Client: What surface does this minibinder cover? The target is a tRNA nuclease CdiA C-terminal domain-containing protein from Paenibacillus.

Target sequence: MPEKNSHLTTPDPIVMNKDVCESIVYDFLKEKGFQFKAVDSRNDADLCALKSGYKLLVETRGNQAKAHNADTVFDSAQLSIHLAEQVQVLLKLFDPERSILVLANPDIPRIQKQVASIYKALEHLKIVCFWVQPNGTIRVQYPTILSEYMRLLDLS

Starting binder, 86 residues: SSSRSSSSRARSSSSREEVRVLAEAAEELMREIEEDARSGDSRAAARKVLQLLSVLAALLLQGDPEGESIFRRFIERFEELLRELS

The two are predicted to dock like this:
Amino acid sequence: MPEKNSHLTTPDPIVMNKDVCESIVYDFLKEKGFQFKAVDSRNDADLCALKSGYKLLVETRGNQAKAHNADTVFDSAQLSIHLAEQVQVLLKLFDPERSILVLANPDIPRIQKQVASIYKALEHLKIVCFWVQPNGTIRVQYPTILSEYMRLLDLS
Amino acid sequence: SSSRSSSSRARSSSSREEVRVLAEAAEELMREIEEDARSGDSRAAARKVLQLLSVLAALLLQGDPEGESIFRRFIERFEELLRELS
């Protein structure tokens, strides 16, 4: 059940739908020198970005639907289901020798908390997290084992 | 060496046992999530969904062909379950 953000004990500081979040990621990666490959929404991640022989597969979610007004956000149970769906898509694409898997979400405490609860699994899966802000800034969180790749891709 | 051979067999047996344990955990979690959803306890269902995700990740990370086969069957069932919960 969606909630009114203004009614939450701690309102989300950012409200954006999936398409807005994805657009910011697209622009960020484009500025970093990535080129994009066409994707099949049924069988691929939301974005497929290529740079220097590396492939990023990005799955993106928002904290509201497109039809929601500015004060409407997903409740925490919905956010958990959406996170599970997001990771499930990436697990179906799991091939660490061929691609780097990326979760992209609005940089908000409610999602940060849920990601933290499964971060050990994400770290072992070598999944990178993009924390998206409306000003186009992206905070990149990654397992230490990926540090050289992130440096080479200008994502550290 | 016979120690290496014994270790290899033990690793294969240990790997099969871990895959079996993980598969049982995944099946139990799926059943529990379905029960939580039917009873309207969406908080409990959502919490267990994240736990199931971690179990499926562990199946995939085993690197065992049997574990990967089981993962592929569970991941499709999981996708359907997630659609019903969303």
């Amino acid at each position: 059940m969606p909630e009114k953000n203004s009614h939450l004990t701690t309102p989300d500081p950012i409200v954006m739908n999936k398409d807005v979040c994805e657009s910011i990621v697209y622009d960020f990666l484009k500025e970093k020198g990535f080129q994009f490959k066409a994707v099949d929404s049924r069988n691929d991640a939301d974005l497929c970005a290529l740079k220097s022989g590396y492939k990023l597969l990005v799955e993106t979610r928002g904290n509201q639907a497109k039809a929601h007004n500015a004060d409407t956000v997903f409740d925490s149970a919905q956010l958990s289901i959406h996170l599970a769906e997001q990771v499930q898509v990436l697990l179906k694409l799991f091939d660490p020798e061929r691609s780097i898997l990326v979760l992209a979400n609005p940089d908000i405490p409610r999602i940060q908390k849920q990601v933290a609860s499964i971060y050990k699994a994400l770290e072992h899966l070598k999944i990178v997290c993009f924390w998206v802000q409306p000003n186009g800034t992206i905070r990149v969180q990654y397992p230490t084992i990926l540090s050289e790749y992130m440096r080479l891709l200008d994502l550290s | 060496s016979s120690s290496r051979s014994s270790s290899s067999r033990a690793r294969s047996s240990s790997s099969r046992e871990e895959v079996r344990v993980l598969a049982e955990a995944a099946e139990e979690l799926m059943r529990e999530i379905e029960e939580d959803a039917r009873s309207g306890d969406s908080r409990a269902a959502a919490r267990k969904v994240l736990q199931l995700l971690s179990v499926l990740a562990a199946l995939l990370l085993q690197g065992d062909p049997e574990g990967e086969s089981i993962f592929r069957r569970f991941i499709e069932r999981f996708e359907e379950l997630l659609r019903e919960l969303s």

Consultant: A mostly helical face, formed by target residues A77 to F94 and a neighboring helix carrying H124 and L125. The binder lays its second and third helices across it. Every structure and outcome here is computed, and none has been confirmed by experiment.

Client: What happens with L50Q and L82F in the binder?

Consultant: A large predicted loss. Binder L50, on helix 2, originally rests against target S80 and L83, while L82, on helix 3, meets target A84, E85 and Q88. The candidate cannot be placed reliably, so its contacts cannot tell us whether added polarity or added bulk is responsible.

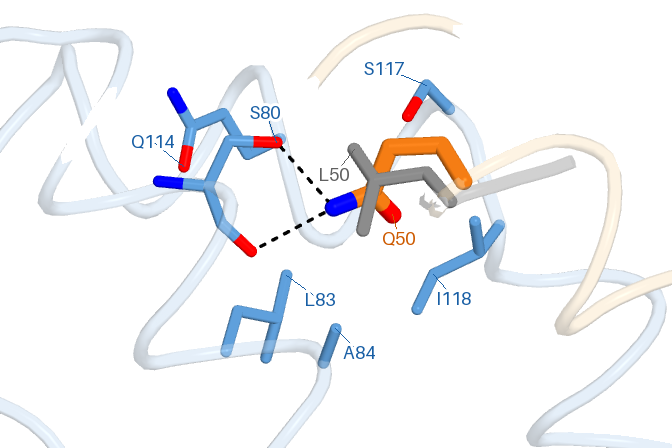
L50Q near target S80, L83 and Q114, with the old side chain gray, the new one orange and target residues blue. These views use one predicted model apiece and draw its polar contacts as dashes; the text counts only contacts that most of the models share.

Client: How about L53I with L85D?

Consultant: The calculation strongly disfavors it. Isoleucine at 53, on helix 2, keeps leucine's contacts with target A84 and V87. Near the end of helix 3, aspartate only grazes target I81, which L85 covers. A charge beside that nonpolar side chain may be costly, though neither change is isolated.

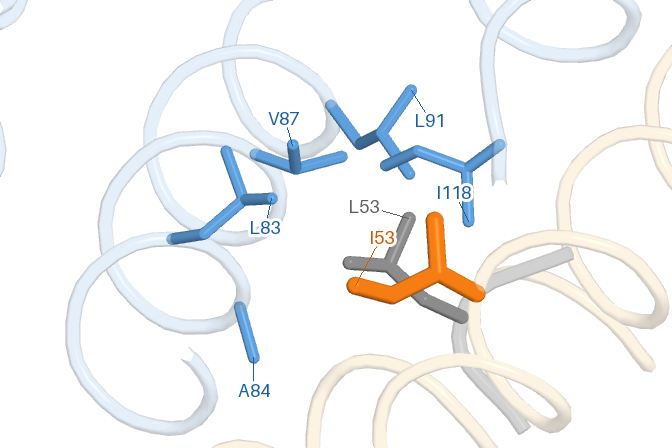
L53I beside target A84, V87 and L91.

Client: And A46G by itself?

Consultant: A predicted gain, so it becomes the running best. Alanine on helix 2 sits against target A77, whereas glycine just brushes target S80. Removing the methyl group might let the helix settle differently, but the contacts offer no clear explanation.

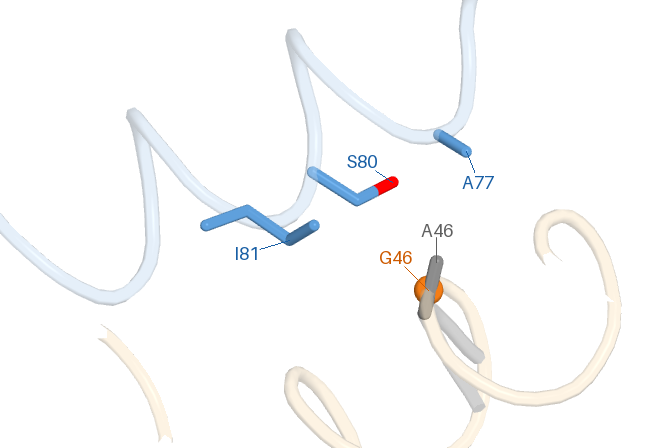
A46G with target A77, S80 and I81.

Client: With G46 in place, what do A57Y and L61T do?

Consultant: They bring a large predicted loss. On helix 2, A57 touches target L125; tyrosine also reaches A121 and H124, hydrogen bonding to the histidine. Threonine, however, gives up most of L61's contact with target H124 and L125. The added contacts may not repay that, or the ring may itself fit poorly.

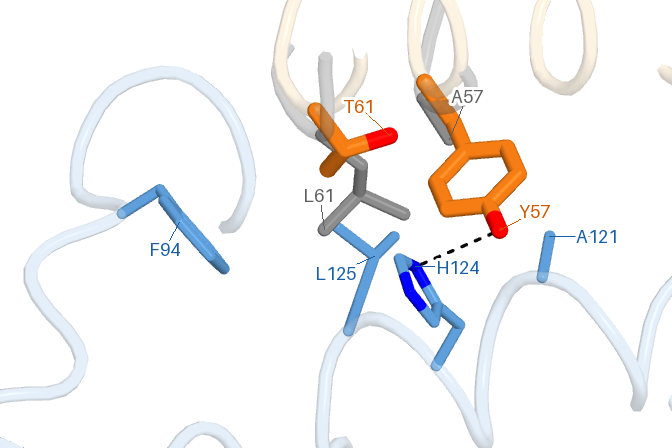
A57Y and L61T facing target F94, A121, H124 and L125.

Client: What about L85A alone?

Consultant: It is strongly disfavored by the calculation. Leucine lies against target I81, which alanine scarcely reaches. As this is a single change, it suggests that covering I81 matters, and the same reasoning fits the earlier aspartate.

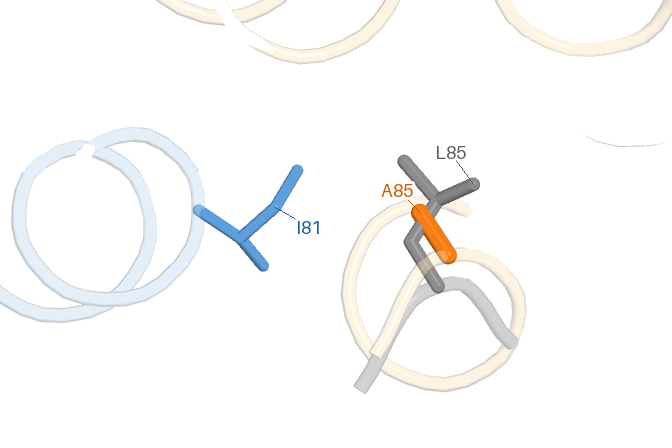
L85A next to target I81.

Client: How does the candidate with S54A and L60A fare?

Consultant: The predicted loss is large. Both lie on helix 2. Position 54 goes from skimming target I118 and A121 to skimming only A121. L60 leans on target F94, and alanine there makes no lasting contact, so that truncation seems the likelier cause.

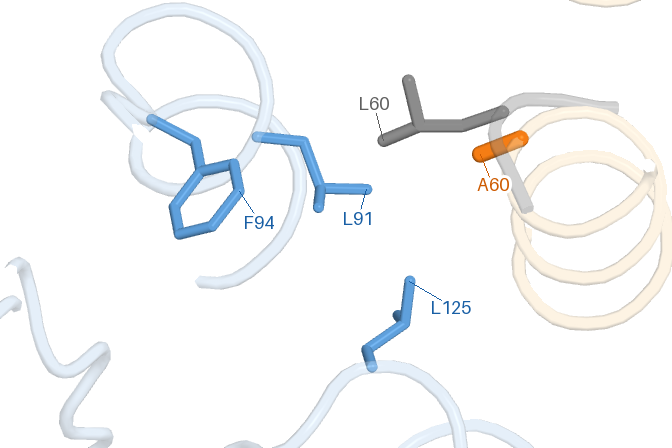
L60A with target L91, F94 and L125.

Client: What of F71Q and E79M, on helix 3?

Consultant: That pair is heavily disfavored. Glutamine loses F71's contact with target L91. Methionine stays against target Q88 but cannot keep E79's salt bridge to target K92. Binder I75 also loses target L91 and K92, and binder L82 loses Q88, suggesting a disturbance along the helix.

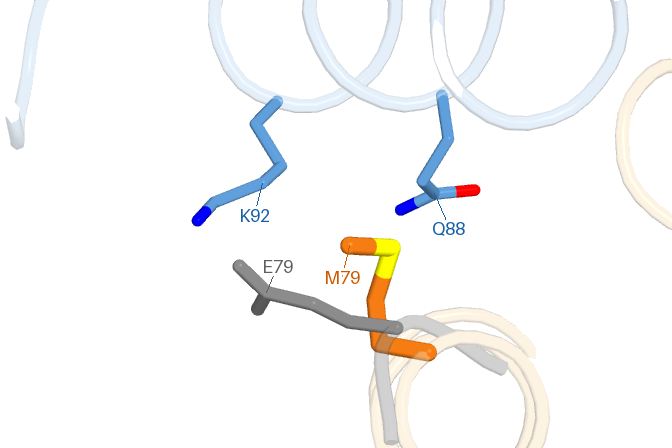
E79M beside target Q88 and K92.

Client: Suppose the only change is F71L?

Consultant: A large predicted loss results. Leucine is still hydrophobic, but it fails to maintain the contact with target L91. The position appears to need the reach or shape of the phenyl ring.

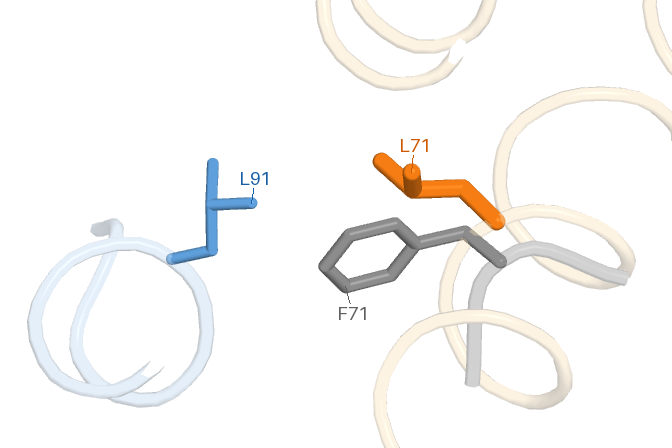
F71L near target L91.

Client: And L50F together with L61S?

Consultant: The calculation disfavors it by a wide margin. In the running best, L50 meets target S80, L83 and Q114; phenylalanine keeps those and adds I118. Serine at 61 retains target H124 but loses L125. That echoes the threonine candidate, although crowding by the new ring cannot be excluded.

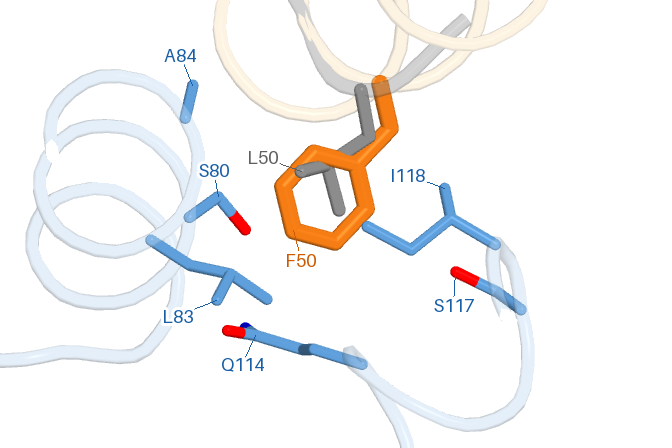
L50F among target S80, L83, Q114 and I118.

Client: What comes of F71Y and E79S?

Consultant: A large predicted loss. Tyrosine trades nonpolar contact with target L91 for a hydrogen bond to its backbone. Serine hydrogen bonds to target Q88 and K92, replacing glutamate's packing and salt bridge. Binder V49 and I75 also lose target I81 and L91, respectively. The new hydrogen bonds seem a poor exchange.

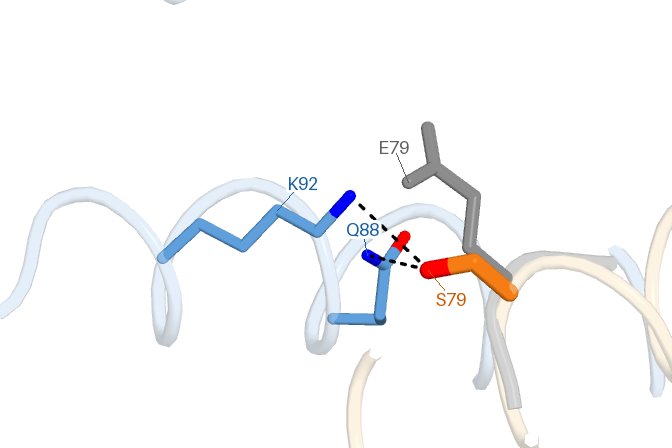
E79S with target Q88 and K92.

Client: What if A57V accompanies F71L?

Consultant: It is a predicted loss, though milder than with F71L alone. Valine keeps target L125 and adds A121, while leucine again misses target L91. Binder V49, L61 and L82 lose target I81, L125 and Q88, respectively. Valine may partly compensate, but its effect alone is unknown. The running best still carries only A46G.

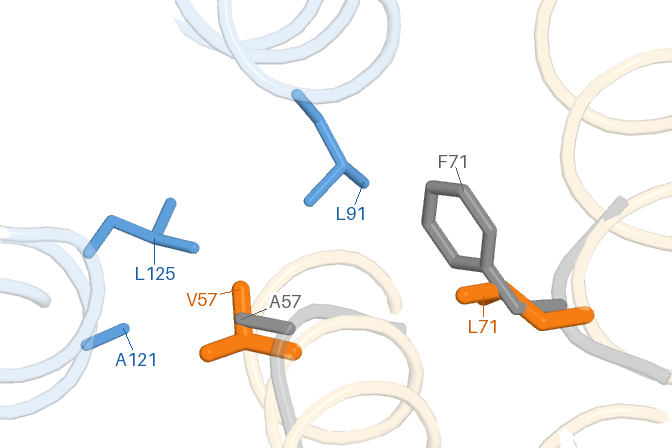
A57V and F71L with target L91, A121 and L125.

Client: How do L53P and L85P turn out?

Consultant: They are strongly disfavored by the calculation. The leucines contact target V87 and I81, respectively, and the candidate has no dependable bound arrangement. Proline lacks the backbone hydrogen used in helical hydrogen bonding, so distortion is plausible, especially in the middle of helix 2.

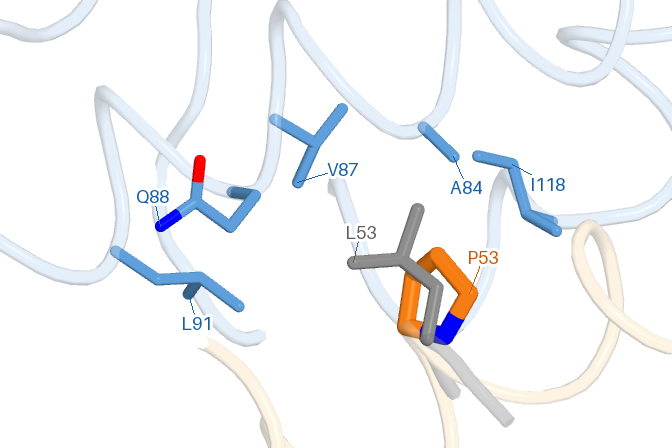
L53P overlaid on the earlier design's pose, near target A84, V87 and L91.

Client: What about V19T with S86N?

Consultant: The calculation favors this candidate, and both changes join the running best. Position 19, on helix 1, has no persistent target contact either way. At the binder's tail, serine hydrogen bonds to target E85, and asparagine's longer amide reaches target H82 too. That could explain the gain, but V19T might contribute indirectly.

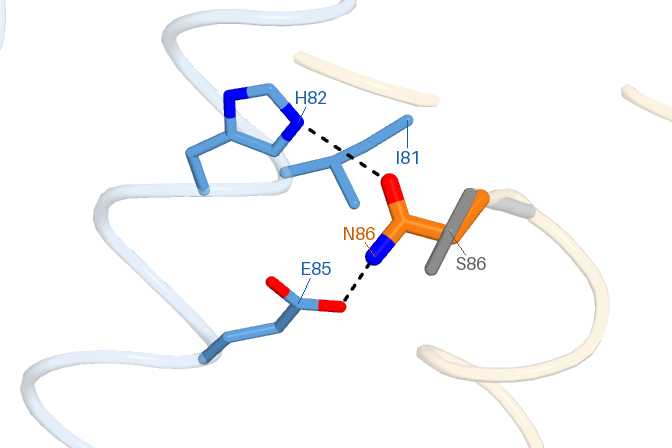
S86N beside target I81, H82 and E85.

Client: From there, what do L61F and E79Y give?

Consultant: A large predicted loss. Phenylalanine keeps target H124 and L125 and adds F94, while binder A57 gains target A121. Tyrosine, however, forfeits the salt bridge to target K92 and hardly meets Q88, and binder N86 loses its bond to target H82. Every candidate replacing E79 is disfavored, which hints that its charge matters, though each carries another change.

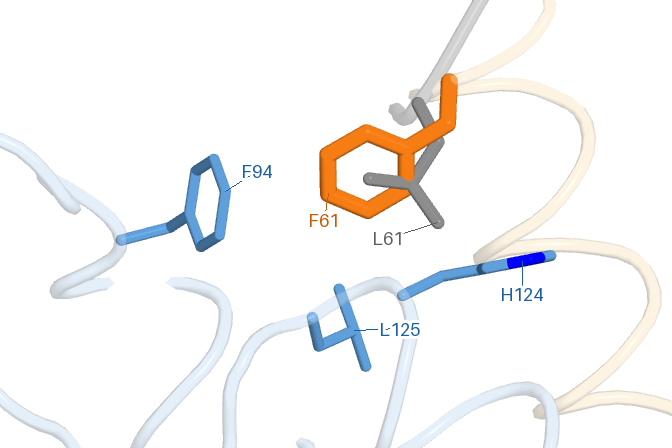
L61F facing target F94, H124 and L125.

Client: And the neighboring changes V49N and L50Y?

Consultant: The calculation sharply disfavors them. In the running best, V49 touches target A84, and L50 nestles among target S80, L83 and Q114. The candidate's placement is too uncertain to read new contacts. Polar groups may be hard to bury here, or tyrosine may be too large.

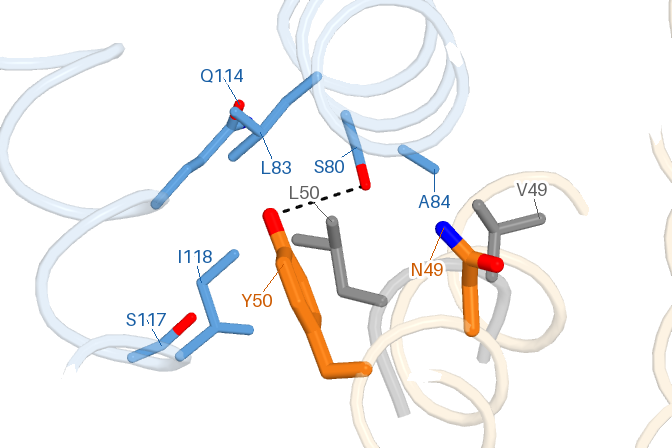
L50Y and V49N near target S80, L83, A84 and Q114.

Client: How does L50N do with L85Q?

Consultant: It shows a large predicted loss. Amides replace the leucines lying against target L83 and I81, respectively, and no trustworthy complex emerges. Each candidate with a polar group at 50 behaves this way, suggesting a nonpolar preference, although none isolates that position.

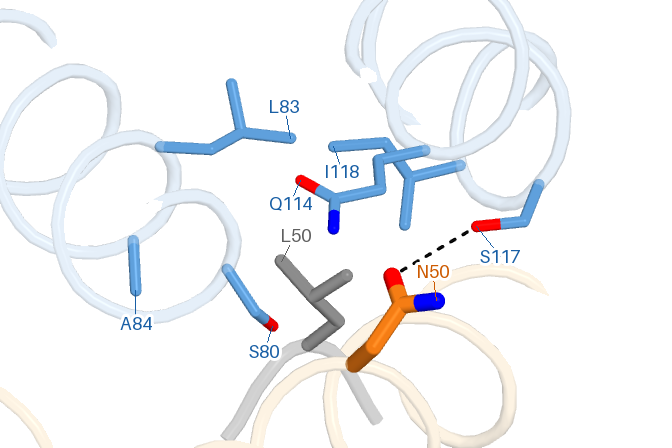
L50N among target S80, L83, Q114 and I118.

Client: What happens with S42R and L53V?

Consultant: A predicted gain, and both are carried forward. Early in helix 2, serine only brushes target A77, whereas the longer arginine hydrogen bonds to target Q78. L53 touches just target V87 in the preceding design; valine meets A84 as well. Binder L50 gains target I118, N86 bonds to target Q78, and I75 forms a backbone hydrogen bond with target Q88, while binder F78 loses target A84. The helices may be seated more snugly, but neither change can take the credit alone.

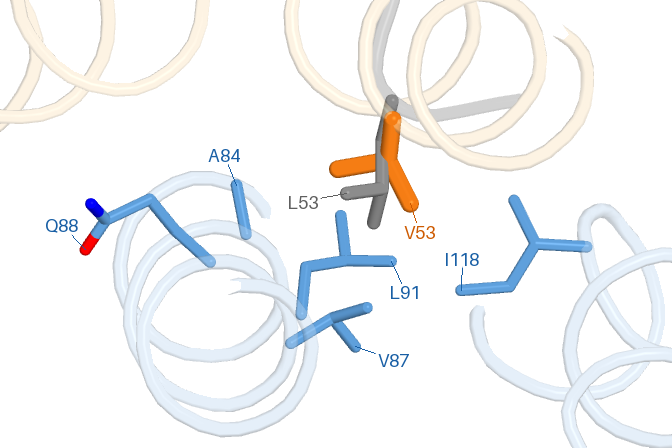
L53V beside target A84, V87 and I118.

Client: Which design comes out best overall?

Consultant: The one combining V19T, S42R, A46G, L53V and S86N. It is a large predicted gain over the start, with a confidently modelled interface.

Its sequence: SSSRSSSSRARSSSSREETRVLAEAAEELMREIEEDARSGDRRAAGRKVLQLVSVLAALLLQGDPEGESIFRRFIERFEELLRELN

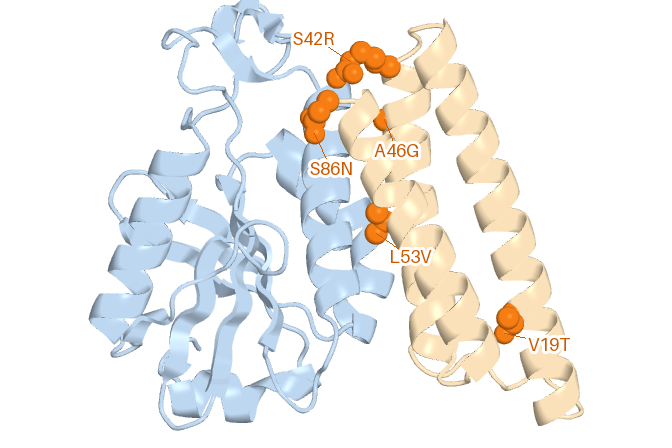
The whole final complex, with the target pale blue, the binder pale orange and side chains that differ from the start as orange spheres.

Client: So what does this target want from a binder?

Consultant: The predictions favor a hydrophobic face across two helices. On binder helix 2, V49, L50 and V53 cover the patch around target L83, A84 and V87, while A57, L60 and L61 cover target F94, H124 and L125. On helix 3, I75, F78 and L82 gather around target Q88. Single changes give the clearest support for phenylalanine at 71 against target L91, leucine at 85 against target I81, and glycine at 46.

Around that face, they favor polar side chains with enough reach: glutamate at 79 for target K92, arginine at 42 for target Q78, and asparagine at 86 for target Q78, H82 and E85. That evidence comes from paired changes and is less certain.

The predictions argue against shrinking 71 or 85 and, more tentatively, against polar groups at 50, short side chains at 60 or 61, prolines in the contacting helices, and giving up the salt bridge. They favor keeping the hydrophobic face intact while adding hydrogen bonds at its rim.